The target was the molybdopterin synthase sulfur carrier subunit from Aeromicrobium.

Target sequence: MTRIRLFAAARHSVGRAEFGLEELDLNDPTTVGAIIEALSGYAPGARRVLEGCSVLVDGERRSSGGRVEGAQTVDLLPPFAGG

Starting nanobody (VHH) binder, numbered sequentially along the chain: QVQLQESGGGLVQPGGSLRLSCAASGLSISTELMSWYRQAPGKERELVATTIGGGSFAQYADSVKGRFTISRDNAKNTVSLQMNSLKPEDTAVYYCNLDVPSDYGSIEYWGQGTQVTVSS

Every structure and binding outcome described here was predicted by computation rather than measured.

## Candidate 1

The first substitutions were T31E/L33M/P101S/S106I. In the starting design, which served as the template, T31 made a backbone hydrogen bond to target R5, and L33 lay against target F7 and L77. P101 rested on target R5, F7 and A17, while S106 grazed target R11.

The combination was computed to be strongly unfavorable. No reliable bound arrangement emerged. Replacing the rigid, nonpolar proline with serine may have loosened CDR3, but the other substitutions could equally have contributed.

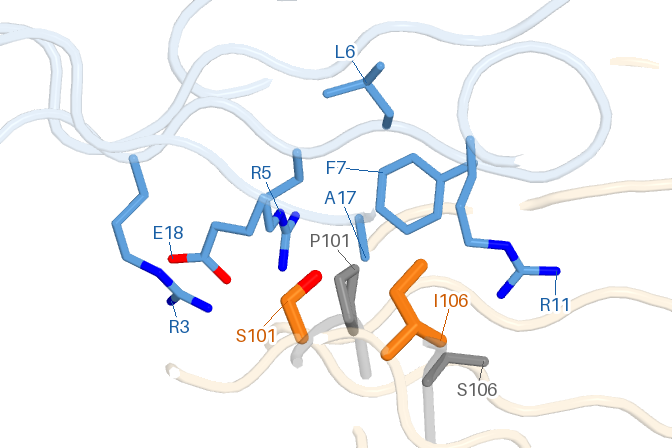
P101S/S106I, with old side chains in gray, new ones in orange, and target residues including R5, F7, R11 and A17 in blue. In every panel, a dashed line is a polar contact in that particular model; the discussion ignores those that don't recur across predictions.

## Candidate 2

G55A/D99G altered a CDR2 glycine lightly touching target D58 and G59, and a CDR3 aspartate that formed a salt bridge with target R11.

This candidate badly underperformed in silico and could not be placed on the target with confidence. Glycine offers no charge to an arginine, so loss of the salt bridge was a plausible cause, although G55A was not tested separately.

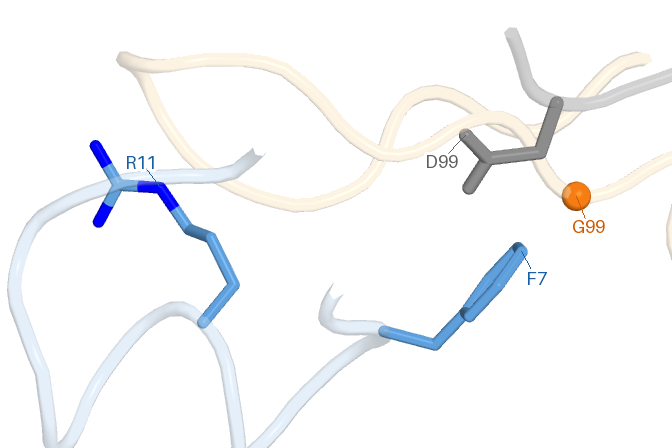
D99G beside target F7 and R11.

## Candidate 3

F57Y/Q59F changed two CDR2 residues. F57 had covered target S54, L56 and L77, and Q59 had leaned on target F80.

The pair was expected to hurt binding. Y57 lost target S54 but formed a backbone hydrogen bond with target G59, and F59 stayed against target F80. Binder S56 gained hydrogen bonds to target E60, while binder I52 and A61 lost contact with target L56 and F80, respectively. The new polar contacts apparently did not repay the lost packing.

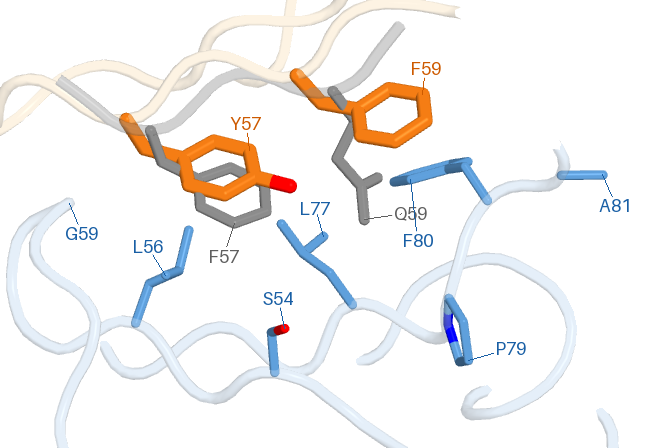
F57Y/Q59F with target S54, L56, G59, L77 and F80.

## Candidate 4

Next came I52Y/D99S/Y104D/S106N. I52 had nestled against target F7, L56 and D75, and Y104 against target R16. D99 had paired with target R11, which binder S106 only brushed.

The set was predicted to destabilize the complex severely, and it gave no trustworthy binding geometry. Crowding by the larger tyrosine and removal of the aspartate's charge were both possible reasons.

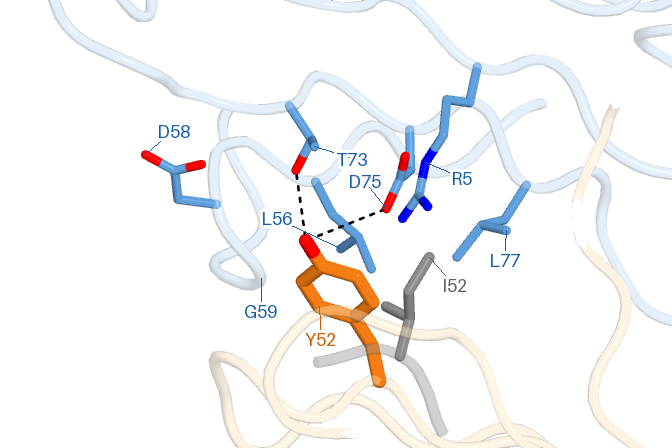
I52Y among target R5, L56, D75 and L77.

## Candidate 5

I52V/G55Y/Y104R shortened the isoleucine that met target F7, L56 and D75, enlarged the glycine bordering target D58 and G59, and replaced the tyrosine lying on target R16.

In silico, it underperformed the template by a wide margin. Its position on the target was uncertain. Valine may have filled the nonpolar site less well, and the new arginine may have been repelled by target R16.

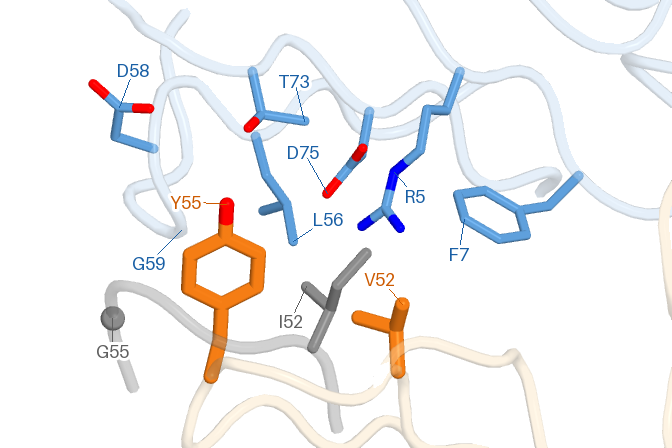
I52V/G55Y near target F7, L56, D58, G59 and D75.

## Candidate 6

E32Y/Q59L replaced the CDR1 glutamate that formed a salt bridge with target R5, along with the glutamine beside target F80.

These substitutions were expected to hurt greatly. No dependable model of the complex resulted. Tyrosine cannot supply the negative charge that complemented target R5, which suggested a cause without clearing Q59L.

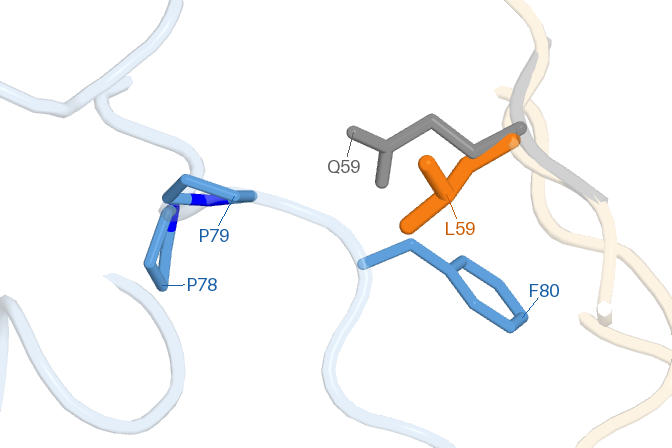
Q59L, overlaid on the template's pose, with target P78, P79 and F80.

## Candidate 7

T31A/T50F/F57T/Y104F spanned all three CDRs. T31 had a backbone hydrogen bond to target R5, and T50 just reached target F80. F57 lay across target S54, L56 and L77, and Y104 contacted target R16.

The result was computed to be highly unfavorable, with no convincing placement of the binder. A small threonine probably could not cover the surface beneath F57, and a ring at binder position 50 may have crowded target F80.

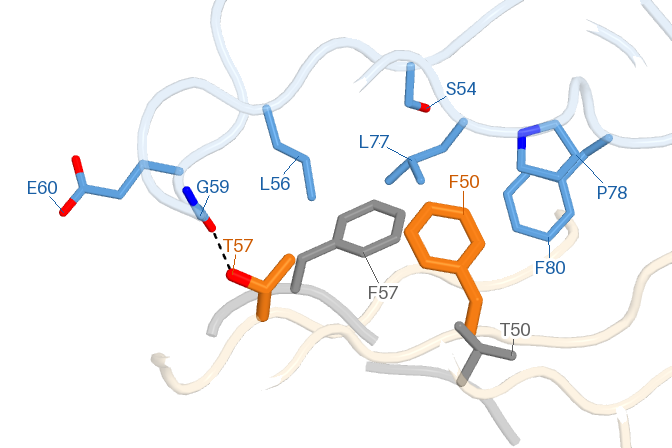
F57T/T50F with target S54, L56, L77 and F80.

## Candidate 8

I52L/D103G exchanged the isoleucine on target F7, L56 and D75 for its isomer and removed a CDR3 side chain. D103 had formed backbone-to-backbone hydrogen bonds with target A17 and E18, while holding its negative charge near that of E18.

The pair was predicted to stabilize the complex, and this candidate became the template. L52 kept the earlier contacts and also reached target L77. G103 preserved the backbone pairing and added a hydrogen bond to target E18, which binder P101 now touched as well. Better nonpolar fit and relief of charge repulsion were both reasonable explanations, and their shares could not be separated.

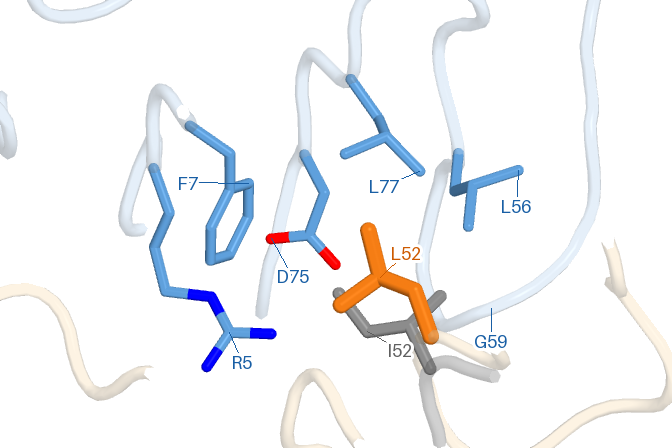
I52L among target F7, L56, D75 and L77.

## Candidate 9

G53L/D99I/G105S replaced the salt bridge partner of target R11 and two glycines. G53 had marginal contact with target G59, as did G105 with target R11 and A17.

The candidate underperformed in silico. I99 settled against target F7, L53 found no lasting partner, and S105 remained peripheral. Binder Y104 gained a backbone hydrogen bond with target A17, but L52 lost target F7 and L77, and F57 lost target S54. The gains seemed insufficient to offset the missing charge pair and disturbed CDR2 packing.

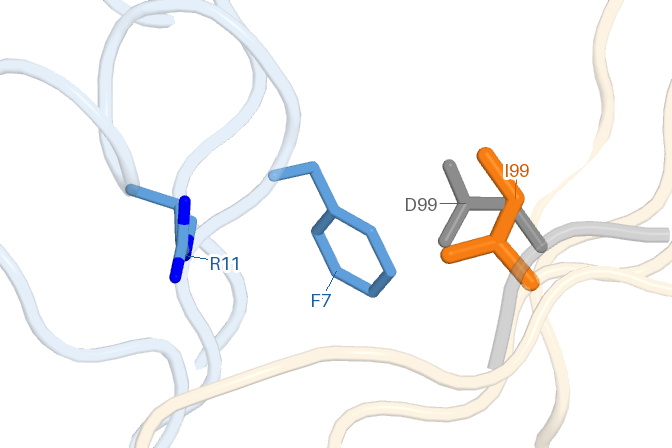
D99I beside target F7 and R11.

## Candidate 10

G55Y/E108Q involved the edge of the interface, where G55 skimmed target G59 and E108 had no consistent contact.

This change was computed to be unfavorable. Y55 did not hold a contact with the target, and Q108 only grazed target R11. The contacts offered no clear explanation for the decline.

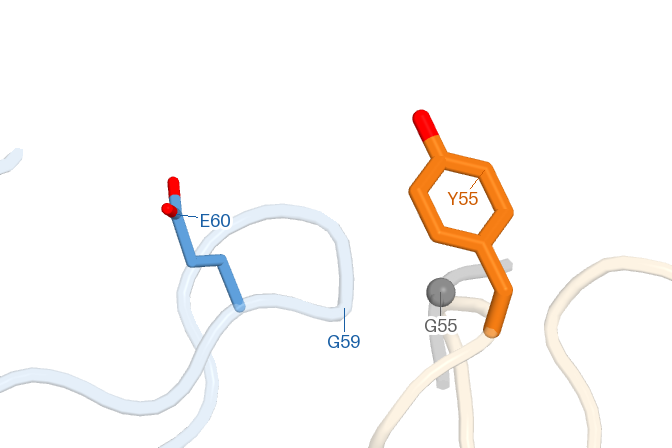
G55Y near target G59 and E60.

## Candidate 11

G54R/G55Y/S106A/E108Q combined the previous pair with two further substitutions. Both glycines had lightly touched target G59, S106 now had a hydrogen bond to target R11, and E108 lacked a regular partner.

Together they were expected to help, and all four entered the template. R54 formed a hydrogen bond to the backbone of target D58, Y55 lay over target G59 and E60, and binder Q59 reached target L77. A106 and Q108 only brushed target R11. Comparison with candidate 10 pointed to G54R, S106A or both as the difference. The arginine may have anchored CDR2 so that the tyrosine could meet the target.

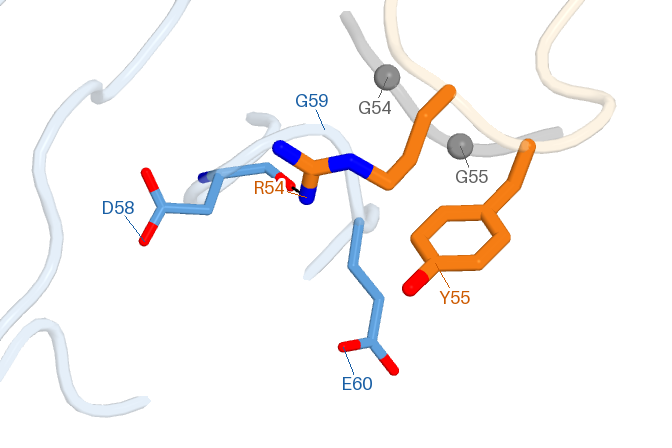
G54R/G55Y with target D58, G59 and E60.

## Candidate 12

G53A/D99F/S102N put an aromatic ring in place of the aspartate paired with target R11. G53 had made glancing contact with target L56 and G59, and S102 with target A17 and E18.

The substitutions were predicted to destabilize the complex. F99 touched target F7, R11 and G83, and the binder gained other contacts along target F80 to G82. However, binder L33, T50 and L52 lost their packing against target L77, F80 and F7, respectively. Contacts with the target's probably flexible tail appeared to be a poor exchange for that packing and the salt bridge.

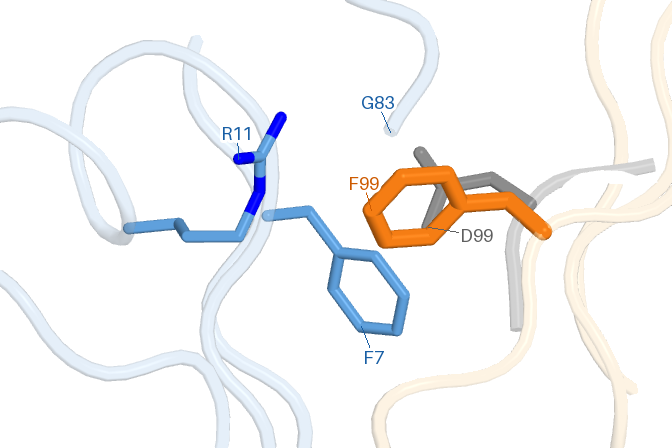
D99F with target F7, R11 and G83.

## Candidate 13

In S28D/M34V/G105D, neither S28 nor M34 had any persistent contact with the target. G105 sat at the fringe of target R11 and A17.

This candidate outperformed the template in silico and replaced it. D28 and V34 still had no steady partners, D105 only skimmed target A17, and binder P101 gained packing against that alanine. These small shifts did not explain the gain well. Added negative charge might have suited the arginine-rich target surface, or the loops might have been better supported.

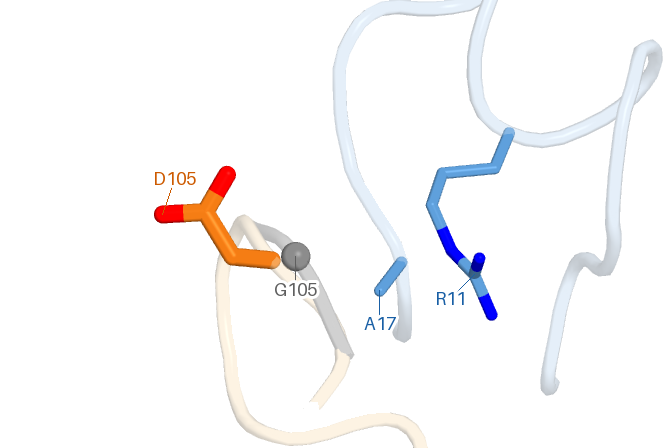
G105D near target R11 and A17.

## Candidate 14

T31S/E32N/L52I/D99E altered four contact residues. T31 had a backbone hydrogen bond to target R5, and E32 a salt bridge with it. L52 met target F7, L56, D75 and L77, while D99 paired with target R11.

The set was expected to hurt substantially. S31 retained its backbone bond, and E99 kept the salt bridge while adding contacts with target F7 and the backbone of target A8. N32, however, offered target R5 only a hydrogen bond, and I52 missed target L77. The lost charge at binder position 32 was a likely contributor, consistent with candidate 6.

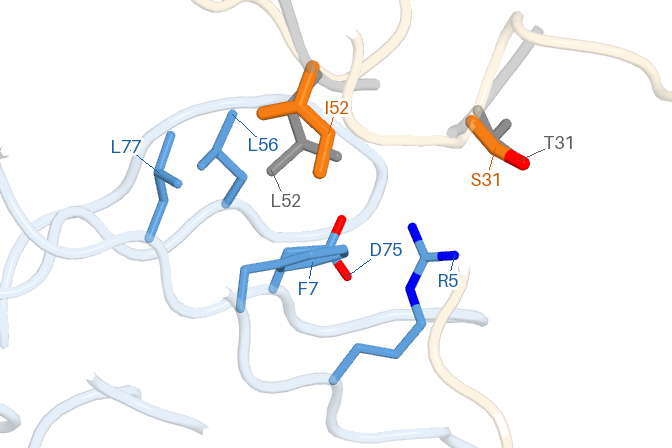
T31S/L52I with target R5, F7, L56, D75 and L77.

## Candidate 15

D99E/P101M lengthened the acid facing target R11 and replaced the proline resting on target R5, F7 and A17.

The pair was computed to be unfavorable. E99 maintained the salt bridge, and M101 kept the proline's partners and added target E18. Yet binder G103 lost its hydrogen bonds with target A17 and E18. Proline may have held CDR3 in shape for that pairing, although the longer glutamate could also have shifted the loop.

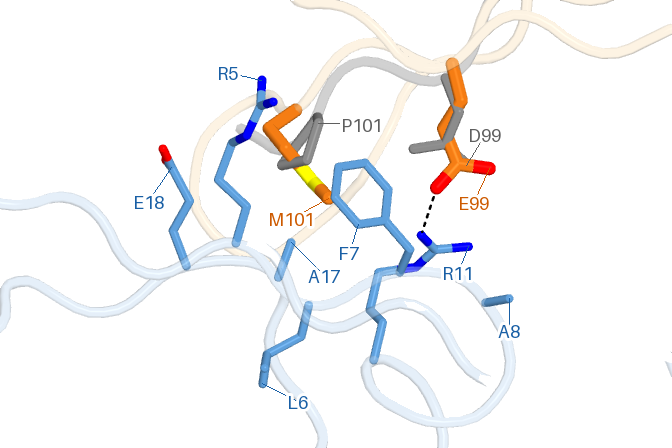
D99E/P101M with target R5, F7, R11, A17 and E18.

## Candidate 16

F57Y/Q59S/D99Y/Y104D affected both CDR2 and CDR3. F57 had covered target S54, L56 and L77, and Q59 had met target L77 and F80. D99 had paired with target R11, and Y104 had lain on target R16 while bonding to the backbone of target A17.

A large destabilization of the complex was predicted. Y57 lost target S54, as in candidate 3, and S59 lost target L77. Y99 contacted target F7 and the backbone of target A8. Binder D104 and D105 formed salt bridges with target R16 and R11, respectively, but these apparently could not make up for the original interactions that were lost.

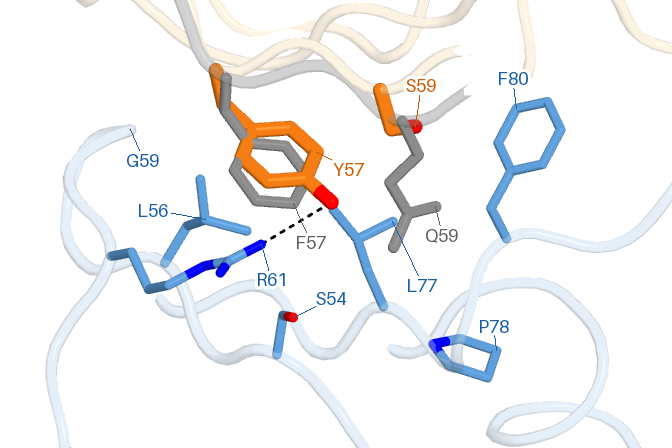
F57Y/Q59S with target S54, L56, L77 and F80.

## Candidate 17

L52Y/G103K enlarged the leucine seated on target F7, L56, D75 and L77, and the glycine whose backbone paired with target A17 and E18.

The design underperformed sharply in silico. Y52 retained only target L56 and L77, and binder L33 and Q59 both lost target L77. K103 kept a hydrogen bond to target E18 but lost the backbone pairing. The tyrosine may have been too bulky, as suspected in candidate 4, though the lysine could have shared responsibility.

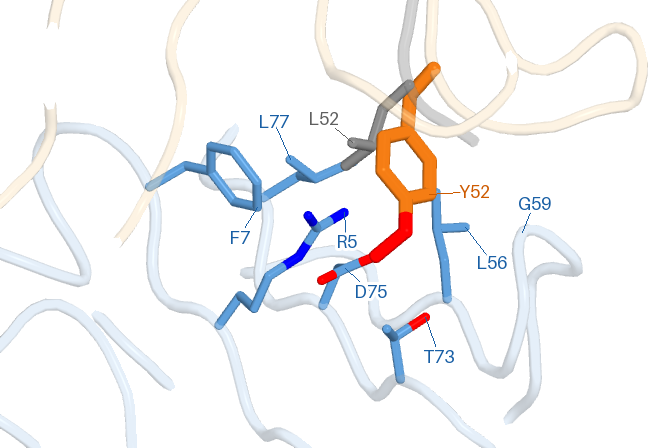
L52Y among target F7, L56, D75 and L77.

## Candidate 18

Before Y55F/F57Q/D99S/G103L, Y55 rested on target G59, and F57 on target S54, L56 and L77. D99 bridged to target R11, and G103 bonded with target A17 and E18.

This combination was computed to be very unfavorable. F55 shifted to target E60, Q57 held only target L56, and S99 engaged target G83 instead of R11. Other contacts with the target's tail appeared, while binder T50 lost target F80 and Y104 lost its bond to target A17. L103 preserved the glycine's hydrogen bonds, so the missing ring and charge at binder positions 57 and 99 seemed likelier causes.

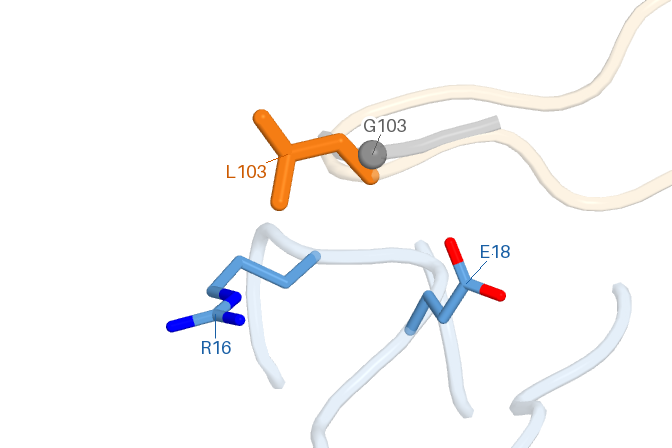
G103L beside target R16 and E18.

## What the predictions favored

The best design was candidate 13, which carried S28D/M34V/I52L/G54R/G55Y/D103G/G105D/S106A/E108Q. It far outperformed the starting nanobody in silico, and its interface was predicted with confidence.

Final sequence: QVQLQESGGGLVQPGGSLRLSCAASGLDISTELVSWYRQAPGKERELVATTLGRYSFAQYADSVKGRFTISRDNAKNTVSLQMNSLKPEDTAVYYCNLDVPSGYDAIQYWGQGTQVTVSS

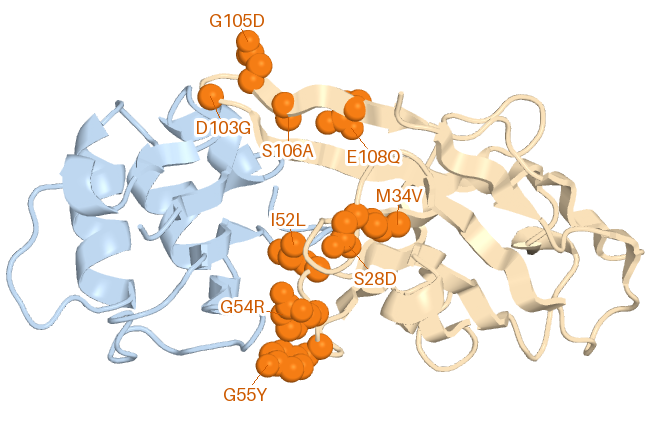
The final complex, with the target in pale blue, the binder in pale orange, and side chains that differ from the start as orange spheres.

Because substitutions came in groups, preferences at single positions remained inferences. The predictions favored close nonpolar coverage of target F7, L56 and L77, supplied by leucines at binder positions 33 and 52 and phenylalanine at 57. Binder L47, T50, Q59 and A61 surrounded target F80. Tyrosine at binder position 55 appeared in a favorable candidate only when G54R/S106A accompanied it.

They also favored acidic partners for two target arginines: binder E32 for R5 and D99 for R11. Every candidate that replaced either acid underperformed in silico, even when glutamate at 99 kept the salt bridge. In CDR3, the preferred arrangement had P101 on target R5, F7 and A17, Y104 on target R16, and an uncharged G103 whose backbone paired with target A17 and E18.

The predictions argued against a bulky ring at binder position 52, smaller or more polar residues at 57, loss of the proline at 101, and trading the central packing and salt bridges for contacts with the target's tail.